# A nanobody against a CENP-V/GFA domain protein

A tryptophan in a loop near the end of the target's chain is the landmark of this binding site, which also takes in several strands and a loop carrying an aspartate. The target is a CENP-V/GFA domain-containing protein from Gammaproteobacteria, possibly one domain of a longer chain, and the binder is a 121-residue nanobody.

Target sequence: MKGQCHCGNVKLEIPEVTETGTSCNCSVCSRYGAIWGYFTKADVTLTIGDGGLSSYCYGDKSISFNFCKVCGGLTHYSSTTHGAGERLAVNYRMFGPDVLEQIRIRHFDGAATWKYLD

Starting nanobody: QVQLQESGGGVVGPGGSLRLACAFSGRGFEYYSMAWFRQTPGEERDFVAAISPSGDTTSYGDFVEGRFTITRDNAKNTVNLQMNFLKPEDTADYYCAAKSRSTPDPAEIYWGQGTQVTVSS

All structures and binding outcomes here are computed, not measured. Numbering runs sequentially along each chain and follows no antibody scheme.

At the start, the binder's CDR3 loop stretches from target Asp60 across Tyr38, Tyr77 and Arg87 to the landmark, Trp114, which CDR1 and framework residues also touch. Each round alters the parent sequence, meaning the best design so far, and is judged against it.

1. Per the model, p.Tyr32Leu + p.Ala35Leu + p.Ser100Arg + p.Thr103Ser probably boosts affinity for the target. In CDR3, Ser100 hydrogen-bonds to target Asp60 and Ser62, whereas the positively charged Arg100 forms a salt bridge with Asp60. Ser103 settles against target Ile63, which the threonine only grazes. In CDR1, position 32 has no steady contact either way, and Leu35 loosens the contact that alanine makes with target Trp114. Binder Ser33 and Phe37 also leave Trp114, while framework Asp46 gains a salt bridge to target Lys115. No single substitution can take the credit, and all four enter the parent sequence.

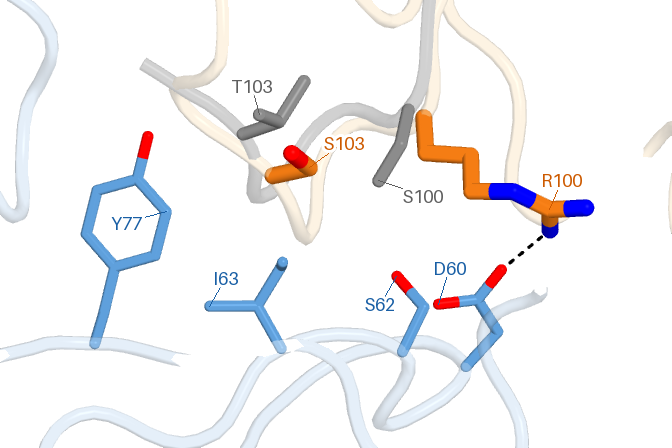
Close-up of p.Thr103Ser and p.Ser100Arg, with old side chains in gray, new ones in orange, and target Asp60, Ser62, Ile63 and Tyr77 in blue. The close-ups each come from a single predicted structure, whose polar contacts are dashed; only those that persist from model to model count as bonds in the text.

2. The p.Pro104Arg variant, modelled with the target, is seemingly a much weaker binder. Pro104, in the middle of CDR3, nestles among target Cys29, Ile63, Phe65 and Tyr77. With arginine there, the model finds no reliable placement for the nanobody. A compact, nonpolar ring suits this hydrophobic patch, and a long, charged side chain probably does not. Proline stays.

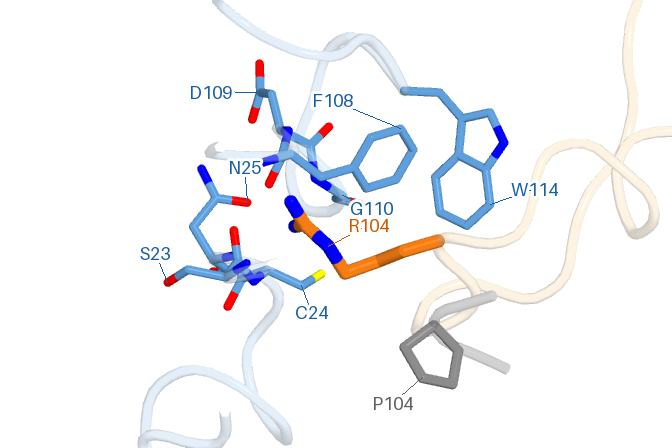
The p.Pro104Arg variant laid onto the parent's pose, near target Cys24, Asn25, Phe108 and Trp114.

3. Applied to this binder, p.Arg101Pro is predicted to be detrimental to binding. Arg101 in CDR3 makes a backbone hydrogen bond to target Tyr58, while proline loses that bond and merely brushes Asp60. Binder Tyr31 also comes away from target Gly59 and Asp60, although Phe37 and Ser102 gain contacts. Proline has no amide hydrogen and restricts the backbone, either of which could disturb this stretch. The substitution is dropped.

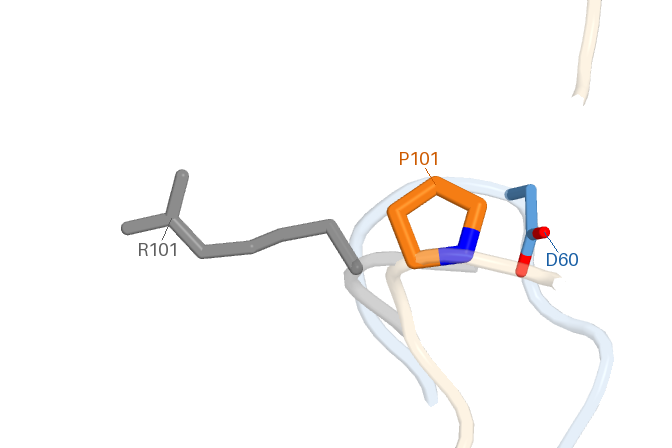
Close-up of p.Arg101Pro beside target Asp60.

4. Predicted affinity after p.Ser102His + p.Ser103Ala + p.Asp105Ser + p.Pro106Gly is sharply reduced. In the parent's CDR3, Ser102 hydrogen-bonds to target Asp60 and Ser62, Ser103 meets Ile63, Asp105 pairs with Arg87, and Pro106 lies against aromatic rings. The variant has no dependable pose, so its contacts cannot be read. With so much changed together, this round cannot apportion blame, and none of the substitutions is kept.

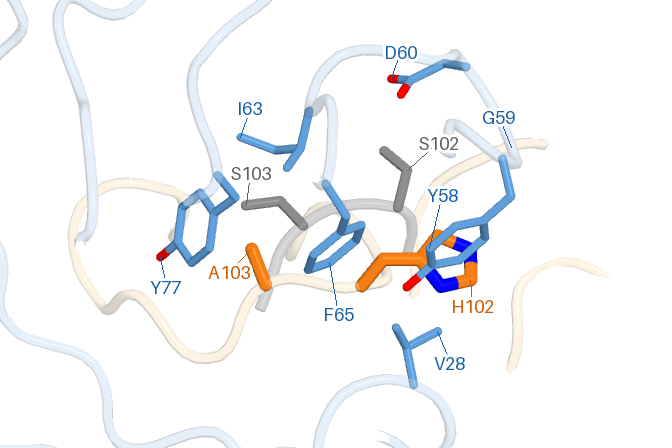
The p.Ser102His and p.Ser103Ala substitutions laid onto the parent's pose, with target Tyr58, Asp60, Ile63 and Tyr77 among the residues drawn.

5. In the prediction, p.Pro106Arg renders the binder far less sticky toward the target. Pro106 rests against target Tyr38, Phe108 and Tyr116, and its backbone hydrogen-bonds to Trp114. The arginine variant cannot be placed with confidence. Proline offers aromatic rings a small nonpolar surface and also stiffens the loop, so arginine may fail on size, charge or flexibility. The parent sequence stands.

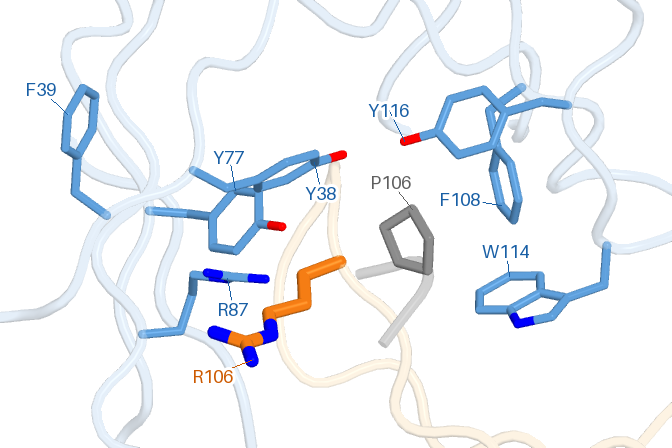
The p.Pro106Arg variant laid onto the parent's pose, among target Tyr38, Arg87, Phe108, Trp114 and Tyr116.

6. Per the model, p.Pro106Gly probably lowers affinity a great deal. Glycine removes the ring that meets target Tyr38, Phe108 and Tyr116, and again no trustworthy complex emerges. Since glycine adds neither bulk nor charge, crowding cannot explain both results at this position. The likelier common cause is the loss of proline's own fit and rigidity, and Pro106 is retained.

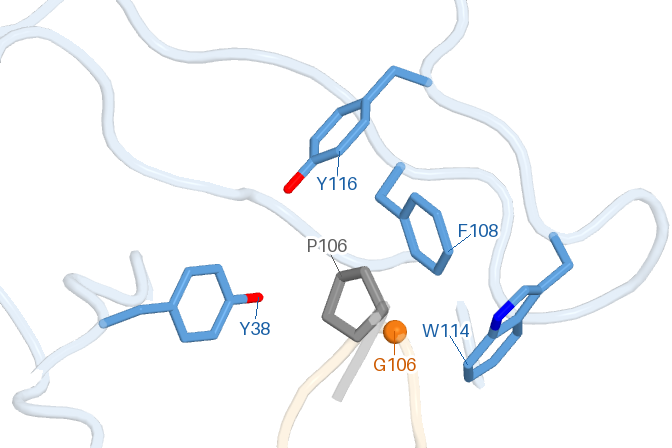
The p.Pro106Gly variant laid onto the parent's pose, with target Tyr38, Phe108, Trp114 and Tyr116.

7. Modelled in complex, the p.Arg101Val variant is seemingly a stronger binder. Valine keeps the backbone hydrogen bond to target Tyr58 that proline loses, suggesting that the main chain is what this position contributes. The contacts do not explain the gain, since the only change is that binder Pro106 slips away from target Tyr116. Valine's preference for an extended backbone may help. Val101 joins the parent sequence.

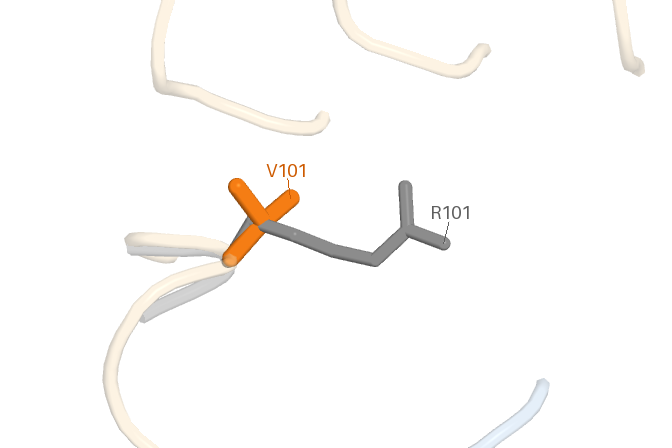
Close-up of p.Arg101Val, with no target residue near enough to be drawn.

8. Applied to this binder, p.Glu108Asp is predicted to be beneficial for binding. Binder Glu108, late in CDR3, only skims target Ser62, Ile63 and Trp114, and aspartate stays in similarly faint contact with the last two. No new interaction accounts for the result, though a shorter side chain with the same charge may sit more easily at the interface's edge. Asp108 is carried forward.

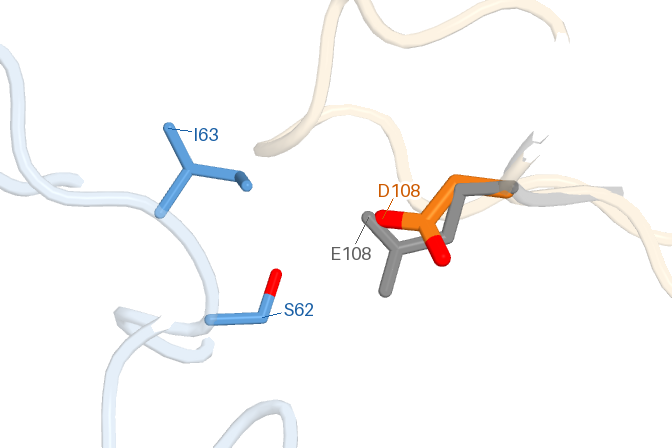
Close-up of p.Glu108Asp near target Ser62 and Ile63.

9. Expected affinity after p.Asp105Ser is greatly reduced. Binder Asp105 forms a salt bridge with target Arg87 and a hydrogen bond with Tyr77, lying close against both. The serine variant finds no convincing pose. A hydroxyl can still hydrogen-bond, but it is neutral and has less reach, so it presumably cannot replace a carboxylate opposite arginine. Aspartate remains.

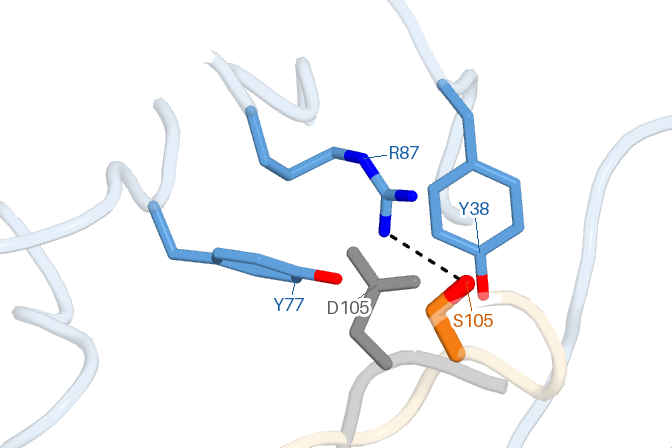
Close-up of p.Asp105Ser with target Tyr38, Tyr77 and Arg87.

10. As modelled, p.Asp105Gly makes the binder much less sticky toward the target. Glycine has no side chain to offer target Tyr77 or Arg87, and the binding arrangement again becomes uncertain. Extra flexibility may contribute, but the feature shared with serine is the missing carboxylate, which points to the charged pairing as an anchor. The substitution is discarded.

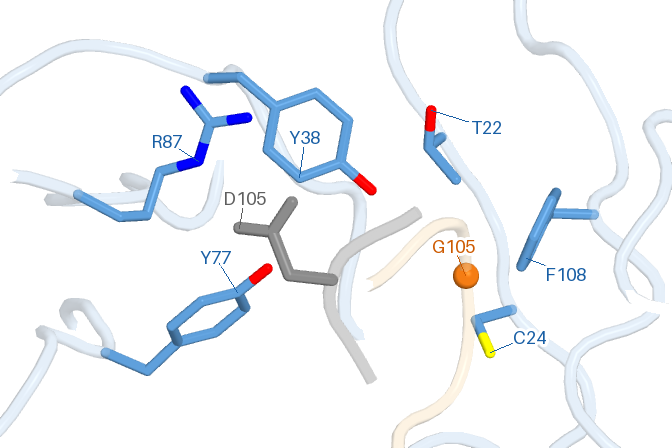
The p.Asp105Gly variant laid onto the parent's pose, with target Tyr38, Tyr77, Arg87 and Phe108 among its neighbours.

11. Per the model, p.Tyr31His + p.Pro106Gly + p.Ala107Gly + p.Asp108Gly probably weakens binding severely. In the parent, CDR1 Tyr31 leans on target Gly59 and Asp60, Pro106 meets Tyr38 and Phe108, and binder Ala107 and Asp108 make only glancing contacts. The variant yields no reliable pose. Consecutive glycines probably slacken CDR3, but p.Pro106Gly alone is already very damaging in round 6, so little can be inferred about the others. The parent sequence is unchanged.

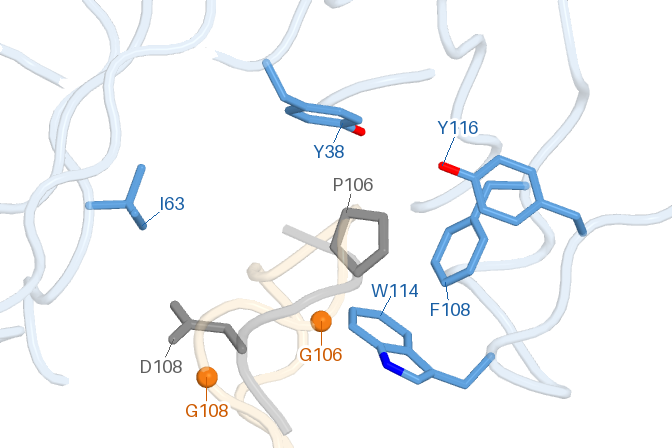
The p.Pro106Gly and p.Asp108Gly substitutions laid onto the parent's pose, with target Tyr38, Ile63, Phe108, Trp114 and Tyr116.

12. The p.Ser103Ala variant is seemingly a far weaker binder in the model. Ser103 sits against target Ile63, and with alanine the nanobody cannot be positioned with any certainty. The contacts leave this unexplained, because alanine should suit a nonpolar neighbour. Serine and the original threonine both carry a hydroxyl and both give a defined complex, so that group may help shape the loop. Serine is kept.

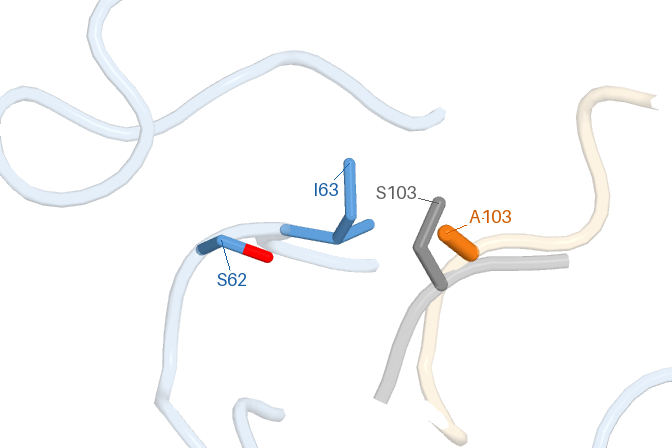
Close-up of p.Ser103Ala beside target Ser62 and Ile63.

13. Applied to this binder, p.Lys99Gly is predicted to be highly detrimental. Lys99, near the start of CDR3, lies along target Trp114, which glycine hardly reaches. The salt bridge from binder Asp46 to target Lys115 also disappears, while Leu35 and Pro104 pick up target Thr113 and Cys24. Lysine's long hydrocarbon stem can cover an indole ring, and losing that cover plausibly outweighs the new contacts. Lys99 stays.

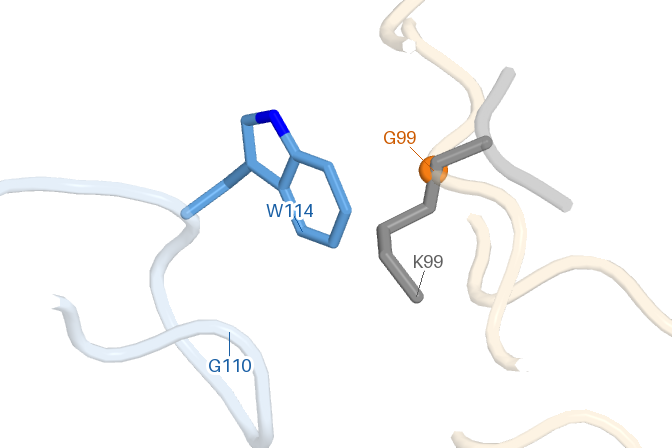
Close-up of p.Lys99Gly with target Gly110 and Trp114.

14. Computed affinity after p.Ile109Leu is reduced. Both side chains, near the end of CDR3, rest against target Trp114, so the contacts do not reveal the cause. They are equal in size, but isoleucine branches closer to the backbone, which may fit the ring or support the loop better. The parent keeps isoleucine.

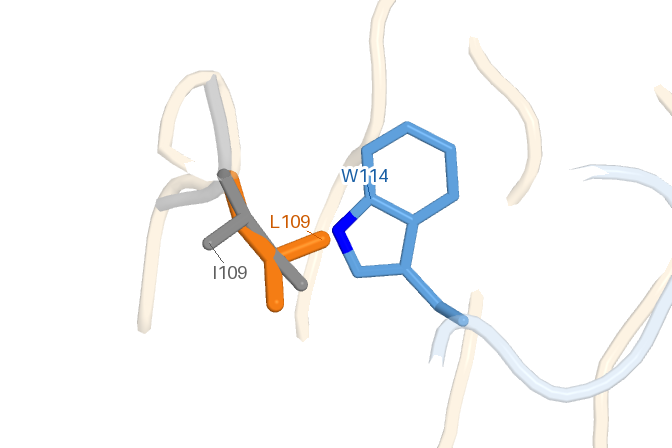
Close-up of p.Ile109Leu against target Trp114.

15. In the model, p.Arg100Ala leaves the binder less sticky toward the target. The salt bridge to target Asp60 gives way to faint contact with Asp60 and Ser62, and binder Tyr31 loses target Gly59. This supports a useful role for the charge pair, although alanine is not a direct test against the original serine. Arginine is retained.

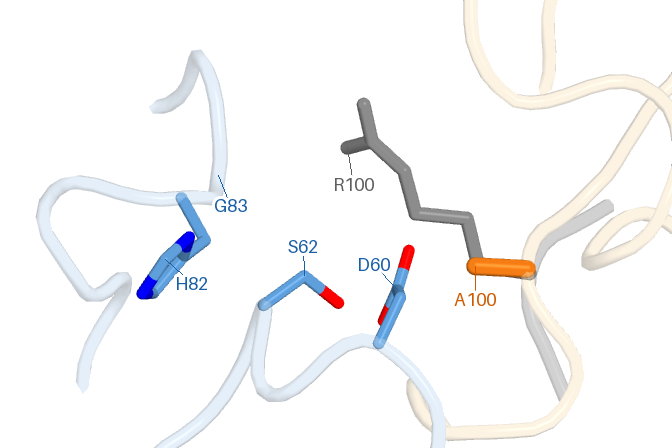
Close-up of p.Arg100Ala with target Asp60, Ser62, His82 and Gly83.

16. Per the model, p.Asp108Lys probably lowers affinity drastically. Binder Asp108 only lightly touches target Ile63 and Trp114, yet the lysine variant has no credible pose. Those slight contacts cannot explain so large an effect. Aspartate outperforms glutamate and both give a defined complex, so short length and negative charge may each matter, perhaps by steadying a loop that already carries Lys99 and Arg100. Aspartate stays.

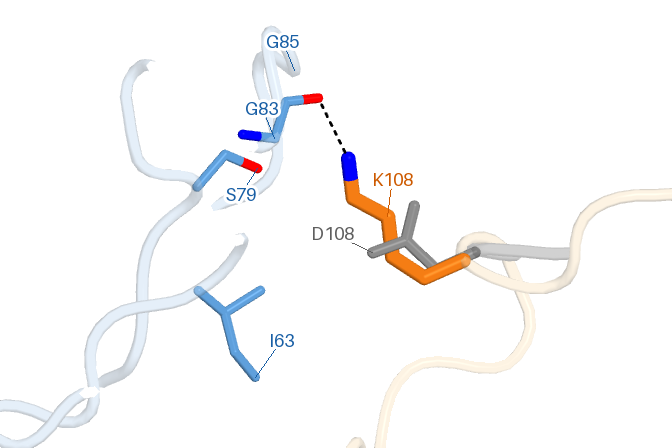
The p.Asp108Lys variant laid onto the parent's pose, near target Ile63, Ser79, Gly83 and Gly85.

The best design overall is the parent sequence from round 8, carrying p.Tyr32Leu + p.Ala35Leu + p.Ser100Arg + p.Arg101Val + p.Thr103Ser + p.Glu108Asp. It is predicted to bind far better than the starting nanobody, with moderate confidence in the modelled interface.

Final sequence: QVQLQESGGGVVGPGGSLRLACAFSGRGFEYLSMLWFRQTPGEERDFVAAISPSGDTTSYGDFVEGRFTITRDNAKNTVNLQMNFLKPEDTADYYCAAKRVSSPDPADIYWGQGTQVTVSS

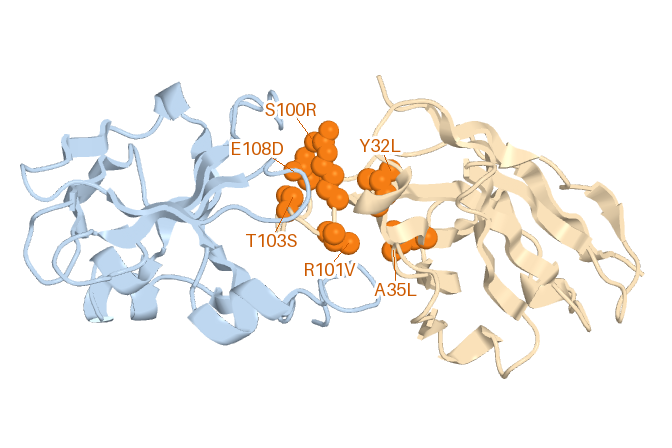
The whole final complex, with the target in pale blue, the binder in pale orange, and side chains that differ from the start as orange spheres.

For this target, the predictions favor a firmly shaped CDR3 with charges matched to their partners. At its centre, they favor Pro104 in the hydrophobic patch around target Ile63 and Phe65, Asp105 opposite target Arg87 and Tyr77, and Pro106 against target Tyr38 and Phe108. Target Trp114 is best covered by the long stem of binder Lys99 and the branched Ile109.

Along the target's Asp60 loop, the predictions favor arginine at binder position 100 and a residue such as valine at 101 that preserves the backbone bond to target Tyr58. Binder Ser102 supplies hydrogen bonds there, though it is never tested alone. A small hydroxyl side chain is preferred at binder position 103 and a short acidic one at 108. The changes to avoid are replacing either central proline, removing the carboxylate at 105 or the hydroxyl at 103, and putting glycine at 99, proline at 101 or lysine at 108.